Nanobody variants against a Kushneria lipoprotein

The target is the ABC-type transport auxiliary lipoprotein component domain-containing protein from Kushneria.

Target sequence: MMKQLLHASYRSAALVMVALLAGCAGQATEFHRYTLPLADQRPAEPGVSLPDSAPTVAVSSVRLADYLDGQGVVYQTSDIEVNEAQTNLWADNLSAQLTRSLQRTLGDQLSDHRVLGETLAGDRADTGVRVTLSRFQGRYDGLAVLAGQYQLRDAGGNLLTQQHFDLQRPLEDDGYPALVRTLSQGWESVGEQIAAEITRQERSNAGADASANRSPAPSTQSAPAGSPRGTDGS

Starting nanobody, numbered sequentially rather than by an antibody scheme: ELQLVESGGGLVQAGGSLTVSCAASGFPFSRFAMHWSRQAPGKERELVATIKTSGSTDYADTVKGRFTISRDNAKNTLYLQMNSLKPEDTAMYYCARPDLMDEDLWYWGQGTQVTVSG

The two are predicted to dock like this:
């Protein structure tokens, strides 16, 4: 009598434990990982095959405000509150994705330029691009918001210009996939703005160089036929 | 304050047609996807139709080809045209807006009753 009651209790406890484990397994949290479409495209940095004489743009890693520098997609829920998603994550470091995407956009817009990361460009860049992103998020009123600033610097590191941007784009749907797509499109638009500004700065420098090149004497001349440069004319 | 107010429900014979509408206020209506849902007696609430901000639409299989969702952003009004109605379409019909990011949070109206007889 007593032994059969203990075996029945053991079988009932085992069934309860199995049912509890099955219930828990049925509630697994689903994670979603997102890329920026241009950041995932390979291979090399745009314009690497161009000659070394091509103008070179160096892109520094995009700097993020601290609250953006996490794994979750950011969503603003009120005028003073932001949330970082717990199950909707960037598939790679967000700054790295933004930097690669920007390099692609600049390469597409500046096809005659070498667009390189700061490390690969070294000290050879004609233009340096530095971007600080203060907002990269959804907002409770149905917009995606991209805000920040960029600086263009010359080969000597001198500031050419600093521009602010604040883009607000309507979402086409609810949910994180629509937000990510809209943020990606917004980031491409920022890249297009930066490319246009690079071109504008180059035209200004070309005008200044043309004015300087009206100087009284050019620095080089063709040598006469049959004469080396070293013939005494001095 | 966010409000969703449904109207236009009523009694209709099987095979008939009916349009229900939803007046929306308290949020920028044109920036949000909008939905119709329904709840039949003794059943769970089900999503019936969706219209995105782009105008793109999606439907539950049970109503596809018979129901048409539309919106008028100038009037902040959502519509559901229901044709070829069947007795199983009898339900309370709700205008709904999901939260943009919290997939568990929905904003609902009080609903409008549609009863299909015959």
């Amino acid at each position: 009598m007593m032994k059969q009651l203990l075996h029945a209790s053991y079988r009932s406890a085992a069934l309860v434990m199995v049912a509890l484990l099955a219930g828990c397994a049925g509630q697994a949290t689903e994670f979603h990982r997102y890329t920026l479409p241009l950041a995932d495209q390979r291979p090399a940095e745009p314009g690497v095959s161009l000659p070394d004489s091509a103008p070179t743009v160096a892109v520094s890693s995009v700097r993020l405000a601290d609250y953006l520098d996490g794994q979750g997609v950011v969503y603003q829920t009120s005028d003073i509150e932001v949330n970082e998603a717990q199950t909707n994550l960037w598939a790679d470091n967000l700054s790295a994705q933004l930097t690669r995407s920007l390099q692609r956009t600049l390469g597409d817009q500046l096809s005659d330029h070498r667009v390189l990361g700061e490390t690969l460009a070294g000290d050879r860049a004609d233009t340096g691009v530095r971007v600080t992103l203060s907002r990269f998020q959804g907002r409770y009123d149905g917009l995606a918001v991209l805000a920040g600033q960029y600086q263009l610097r010359d080969a000597g590191g001198n500031l050419l210009t600093q521009q602010h941007f604040d883009l607000q784009r309507p979402l086409e749907d609810d949910g994180y996939p629509a937000l990510v797509r809209t943020l990606s499109q917004g980031w491409e638009s920022v890249g297009e703005q930066i490319a246009a500004e690079i071109t504008r700065q180059e035209r200004s420098n070309a005008g200044a160089d043309a004015s300087a090149n009206r100087s009284p004497a050019p620095s080089t001349q063709s040598a006469p036929a049959g004469s080396p440069r070293g013939t005494d004319g001095s | 304050e966010l409000q969703l107010v449904e109207s236009g429900g009523g009694l209709v014979q099987a095979g008939g047609s009916l349009t229900v509408s939803c007046a929306a206020s308290g949020f920028p209506f044109s920036r949000f996807a909008m939905h119709w849902s329904r709840q039949a007696p003794g059943k769970e609430r089900e999503l019936v139709a969706t219209i995105k901000t782009s105008g793109s639409t999606d439907y539950a299989d049970t109503v596809k080809g018979r129901f048409t969702i539309s919106r008028d952003n100038a009037k902040n009004t959502l519509y559901l045209q229901m044709n070829s109605l069947k007795p199983e379409d009898t339900a309370m019909y709700y205008c709904a807006r999901p939260d943009l990011m919290d997939e568990d949070l929905w904003y609902w109206g009080q609903g409008t009753q549609v009863t299909v007889s015959g």

All structures and binding outcomes here are computed predictions, and none has been measured.

The first design swaps K52N in CDR2 and is predicted to bind far worse than the start. The binder's Lys52 lies against Asp173, in a target loop, and forms a salt bridge with it. Asparagine is shorter and uncharged, so losing that charge pair is a likely cause, though the variant cannot be placed reliably on the target. The start remains the reference, the best design so far.

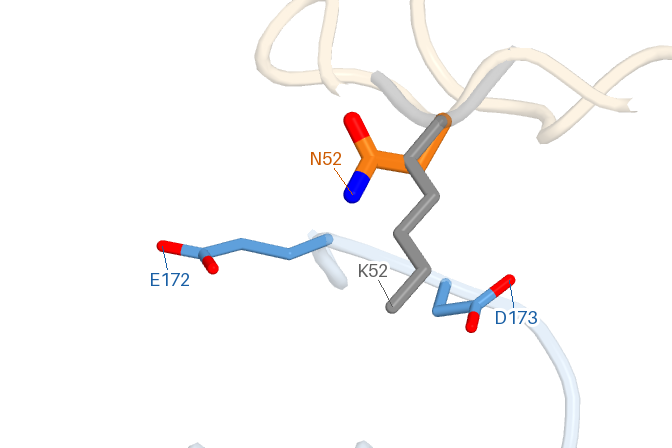
K52N laid onto the earlier pose, with the old side chain gray, the new one orange and target residues Glu172 and Asp173 blue. Each close-up shows one of several predicted models, with close polar atoms joined by dashes; the text goes by what most predictions agree on, which may be fewer bonds.

With P28N in CDR1, predicted binding is sharply reduced. The binder's Pro28 rests against Asp141 in another target loop, and the asparagine variant has no dependable pose. Proline both supplies a compact surface and restricts the backbone, so the swap may cost a contact and loosen CDR1 together.

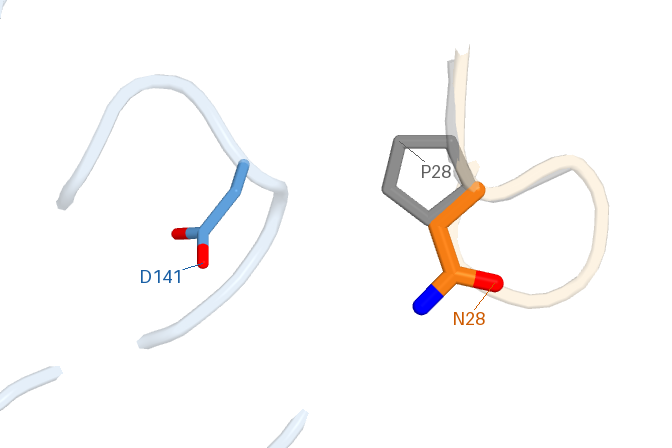
P28N laid onto the earlier pose, beside target Asp141.

A33V, also in CDR1, is predicted to bind better and becomes the reference. Alanine and valine both touch the target's Asp173, and valine's extra methyl groups may fill that space more snugly. Elsewhere, the binder's Thr53 loses its packing and backbone-to-backbone hydrogen bond with target Glu172, and its Leu100 leaves target Tyr75. The contacts alone therefore do not explain the gain.

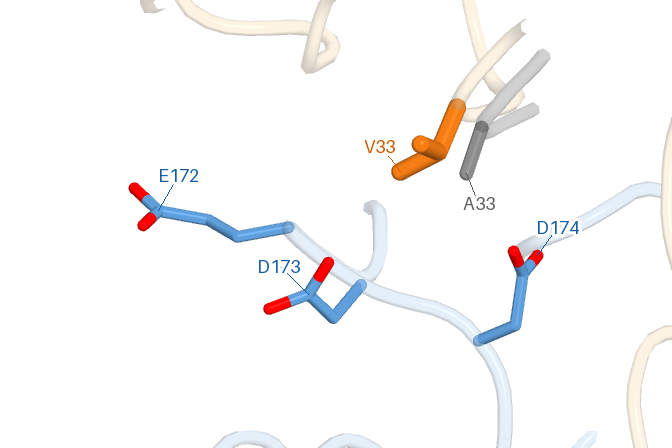
A33V with target Glu172, Asp173 and Asp174.

The next design adds F32V in CDR1, for a large predicted loss. The binder's Phe32 covers the target's Asp141 and Gly142, where a loop meets a strand. Glycine leaves the backbone exposed, which suits a flat ring. Valine probably cannot reach across that surface, although its pose is too uncertain to show this.

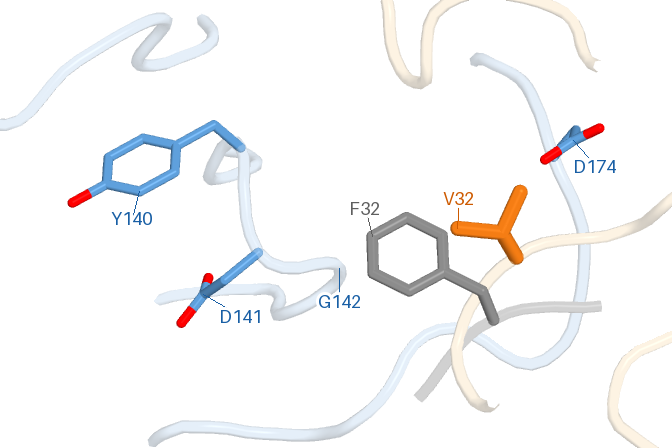
F32V with target Tyr140, Asp141, Gly142 and Asp174.

For F32N, the predicted effect is also strongly negative. Asparagine could in principle hydrogen-bond to the target backbone around Asp141 and Gly142, but no credible complex emerges. A small polar group appears to be a poor substitute for the ring's broad contact.

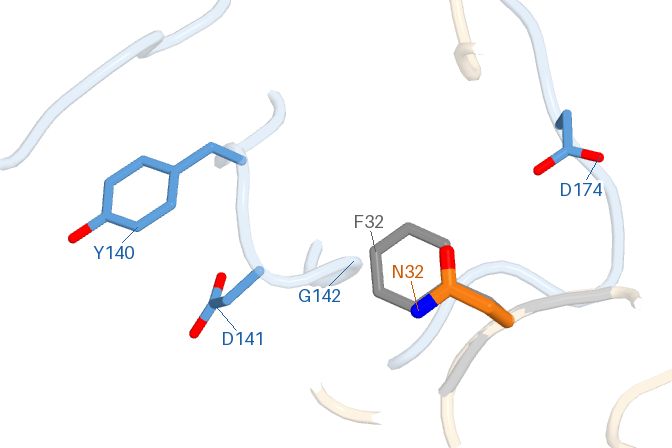
F32N laid onto the earlier pose, near target Tyr140, Asp141, Gly142 and Asp174.

Back in CDR2, T53F is predicted to bind much worse. In the reference, the binder's Thr53 only grazes the target's Leu171 and Glu172, and with phenylalanine the binding position becomes uncertain. Light contact need not mean spare room, and a ring may be too bulky this close to the target loop.

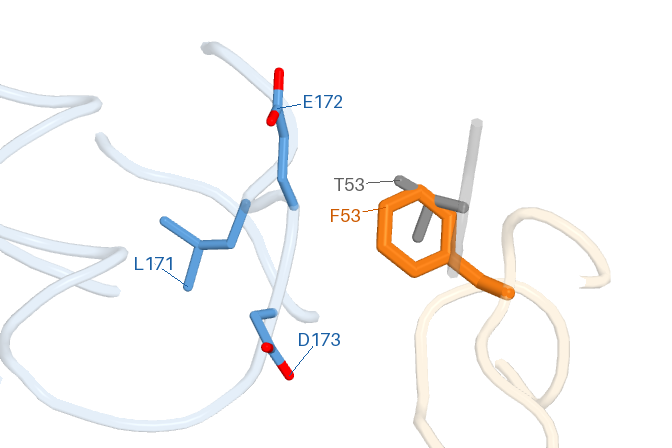
T53F with target Leu171, Glu172 and Asp173.

The swap F32L greatly reduces predicted binding. Leucine keeps the hydrophobic character of the binder's Phe32 and much of its size, yet it gives no trustworthy pose either. Taken with valine and asparagine, this suggests that the patch at target Asp141 and Gly142 favors the ring's shape and reach. Phe32 stays.

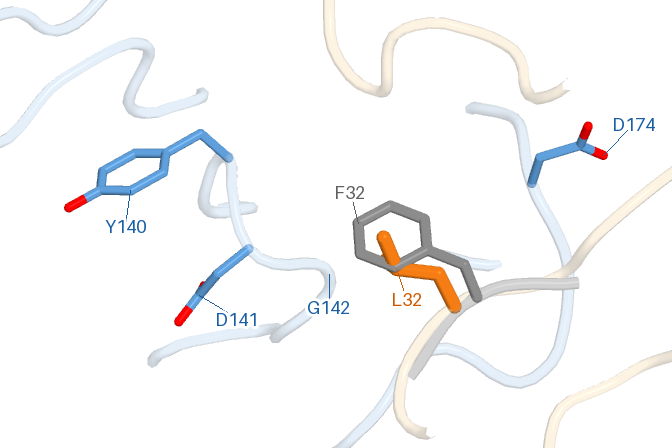
F32L with target Tyr140, Asp141, Gly142 and Asp174.

V33H brings a large predicted loss. Where the binder's Val33 simply leans on target Asp173, histidine keeps that contact and adds hydrogen bonds to Asp173 and to the backbone of Glu172 and Asp173. The nanobody shifts, and its Leu100 comes against target Tyr140. Accommodating a larger polar ring may cost more than the new bonds return, so extra hydrogen bonds alone are a poor guide.

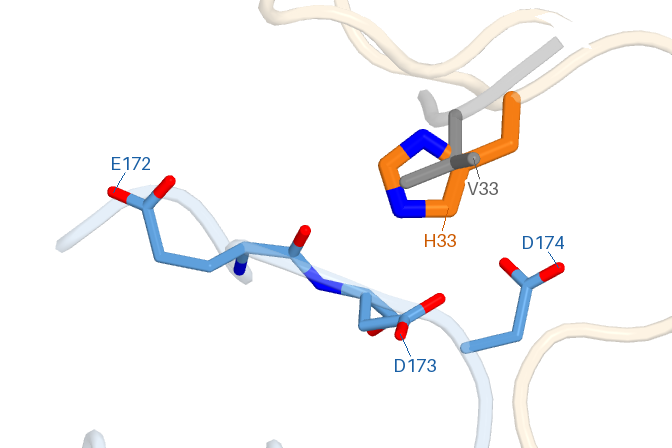
V33H with target Glu172, Asp173 and Asp174.

With R31N in CDR1, predicted binding is improved. The binder's Arg31 forms a salt bridge with target Asp141, hydrogen-bonds to its backbone and touches Leu143. Asparagine gives up the salt bridge but keeps the other contacts and also meets Gly142. Across the interface, the binder's His35 and Ser54 gain hydrogen bonds to target Asp174 and Glu172 respectively, its Thr53 reaches target Pro170, and its Leu100 leaves target Leu171. The shorter side chain may let the nanobody settle more closely. The reference now carries A33V and R31N.

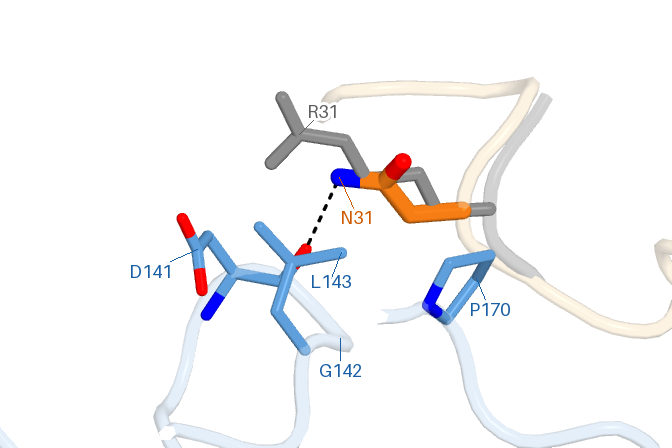
R31N with target Asp141, Gly142, Leu143 and Pro170.

The design with N31Y is predicted to bind worse than this new reference. Tyrosine still touches the target's Leu143 but loses the hydrogen bond to the Asp141 backbone and the contact with Gly142. The binder's Leu100 regains target Leu171, while its Thr53 parts from target Pro170. The ring seems to offer surface contact without asparagine's close polar fit.

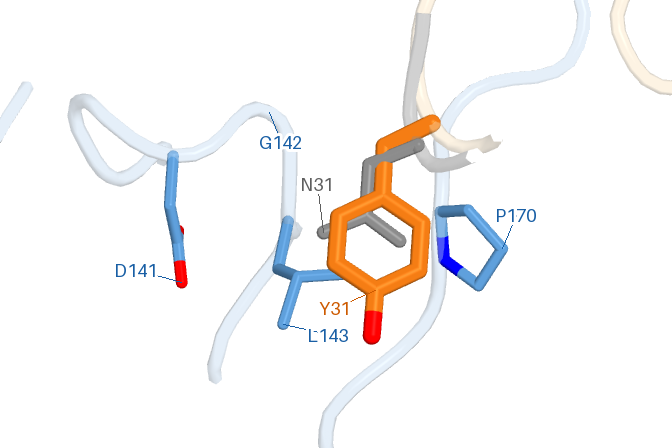
N31Y with target Asp141, Gly142, Leu143 and Pro170.

N31E has a strongly negative predicted effect, and the variant's placement is unreliable. Unlike the amide of the binder's Asn31, a glutamate side chain cannot donate a hydrogen bond to the target backbone. It would also bring negative charge near target Asp141, making repulsion a plausible contributor.

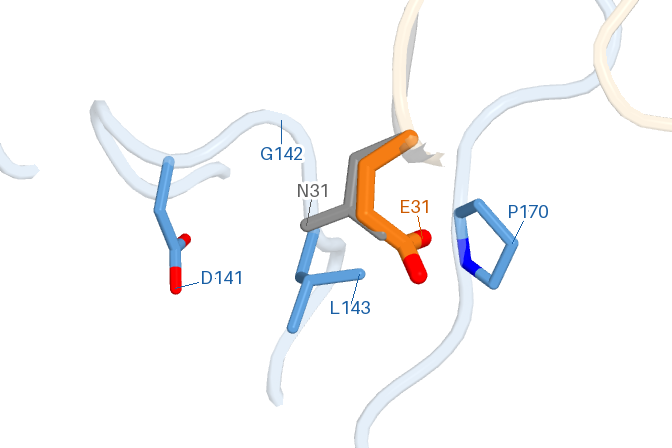
N31E laid onto the earlier pose, near target Asp141, Gly142, Leu143 and Pro170.

After the swap N31T, predicted binding is much reduced. Threonine preserves both the hydrogen bond to the target's Asp141 backbone and the contact with Leu143, losing only Gly142. Its branch next to the backbone may fit less well than asparagine's flat amide, but so modest a change in contacts does not account for the size of the loss.

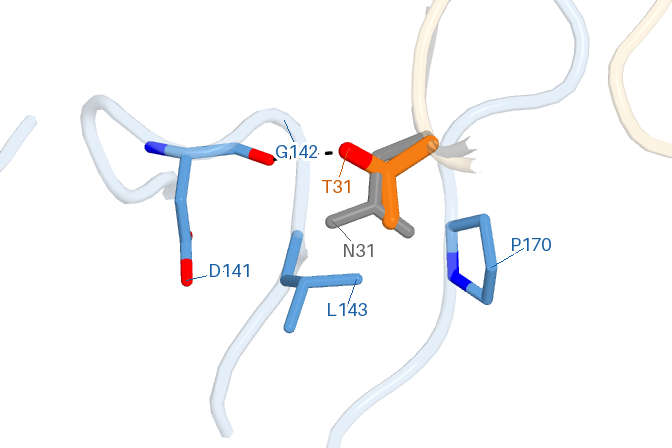
N31T with target Asp141, Gly142, Leu143 and Pro170.

N31D is predicted to bind far worse, with no convincing pose. Aspartate has almost the same shape as asparagine, so size is unlikely to be the problem. As with glutamate, the likelier cause is that a hydrogen bond donor becomes a negative charge beside the target's Asp141.

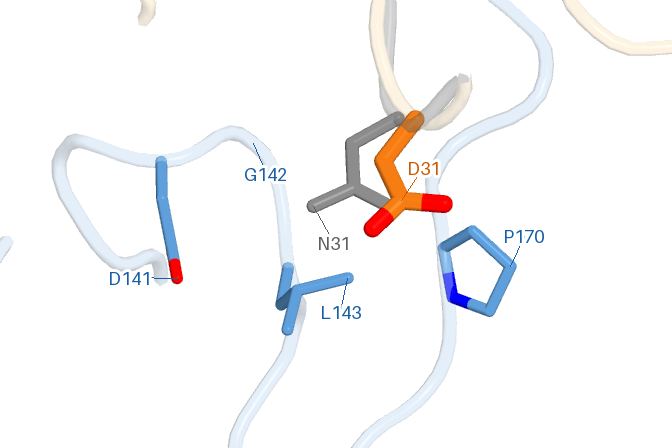
N31D laid onto the earlier pose, near target Asp141, Gly142, Leu143 and Pro170.

For N31L, the result is a large predicted loss. Leucine lies against the target's Leu143 and Pro170, both reasonable hydrophobic partners, but gives up the Asp141 backbone bond and the Gly142 contact. The binder's Thr53 also loses Pro170. Hydrophobic packing apparently cannot replace the combination that asparagine provides.

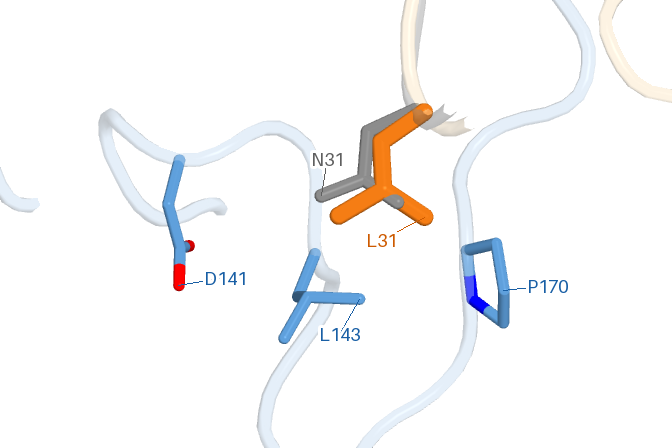
N31L with the old binder laid onto the new pose, near target Asp141, Leu143 and Pro170.

In CDR2, T53D reduces predicted binding severely. In the current reference, the binder's Thr53 touches target Pro170 and hydrogen-bonds to the backbone of Leu171. The aspartate variant is too uncertain for its contacts to be read. A carboxylate may replace the hydroxyl poorly, and it would sit near the target's acidic run from Glu172 to Asp174.

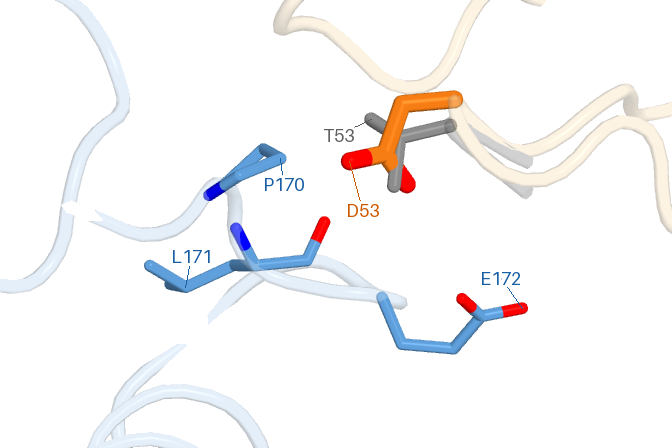
T53D laid onto the earlier pose, near target Pro170, Leu171 and Glu172.

In CDR3, L100F gives a predicted gain. The binder's Leu100 packs only against target Gly142 in the reference, whereas phenylalanine spans Gly138, Arg139, Tyr140, Gly142 and Leu171. The pose shifts, and the binder's Val33 picks up target Asp174. A broad, flat ring probably suits the surface that the strand glycines leave open. L100F joins A33V and R31N in the reference.

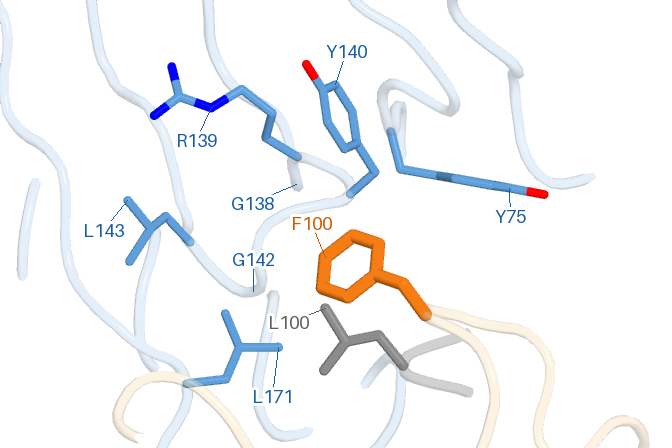
L100F with target Tyr75, Gly138, Arg139, Tyr140, Gly142, Leu143 and Leu171.

N31L, now made alongside Phe100, is again predicted to bind far worse. The binder's Asn31 still bonds to the target's Asp141 backbone and touches Gly142 and Leu143 in this reference, and leucine now yields no reliable pose. The wider CDR3 contact does not appear to make those interactions dispensable, and Asn31 is kept.

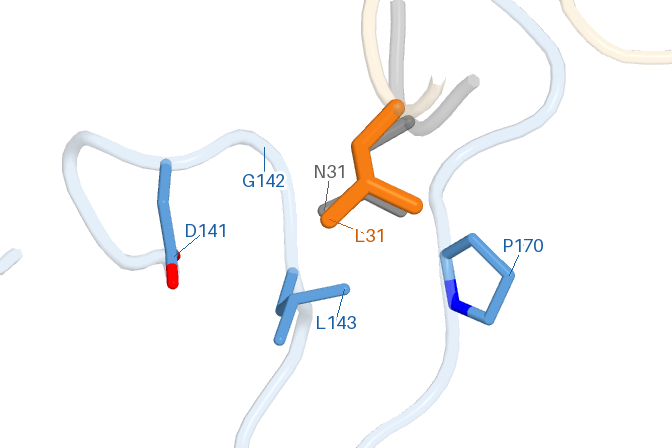
N31L in the Phe100 design, with target Asp141, Gly142, Leu143 and Pro170.

The best design overall carries R31N, A33V and L100F. It is predicted to bind far better than the start, with moderate confidence in the modelled interface.

Final sequence: ELQLVESGGGLVQAGGSLTVSCAASGFPFSNFVMHWSRQAPGKERELVATIKTSGSTDYADTVKGRFTISRDNAKNTLYLQMNSLKPEDTAMYYCARPDFMDEDLWYWGQGTQVTVSG

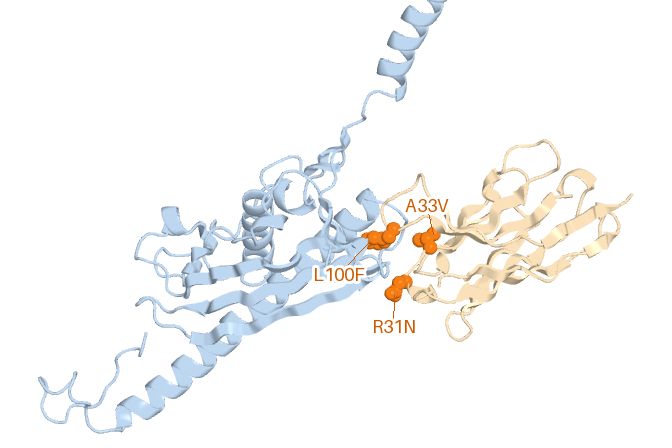
The final complex, with the target pale blue, the binder pale orange and the side chains that differ from the start as orange spheres.

The predictions favor a binder that holds two stretches of this target, Gly138 to Leu143 and Pro170 to Leu179. Against the first, they favor flat aromatic rings at binder positions 32 and 100, proline at 28 and a short neutral amide at 31. Of the residues tried at 31, only asparagine is seen both to bond to the target's Asp141 backbone and to touch Gly142.

Against the acidic loop in the second stretch, they favor a positive Lys52 paired with target Asp173, a compact hydrophobic Val33 beside Asp173 and Asp174, and a small polar Thr53 at the Leu171 backbone. The binder's His35 and Ser54 add hydrogen bonds, its Pro98 rests on target Asp174, and its Met101 lies among target Tyr75, Gly175 and the helical Tyr176 and Leu179. These last four binder positions are never varied, so their preferences remain open.

The predictions disfavor acidic side chains at binder positions 31 and 53, bulky rings at 31, 33 and 53, smaller nonaromatic residues at 32, and asparagine in place of Pro28 or Lys52. At 31, even threonine and leucine, which are close to asparagine in size, bring large predicted losses.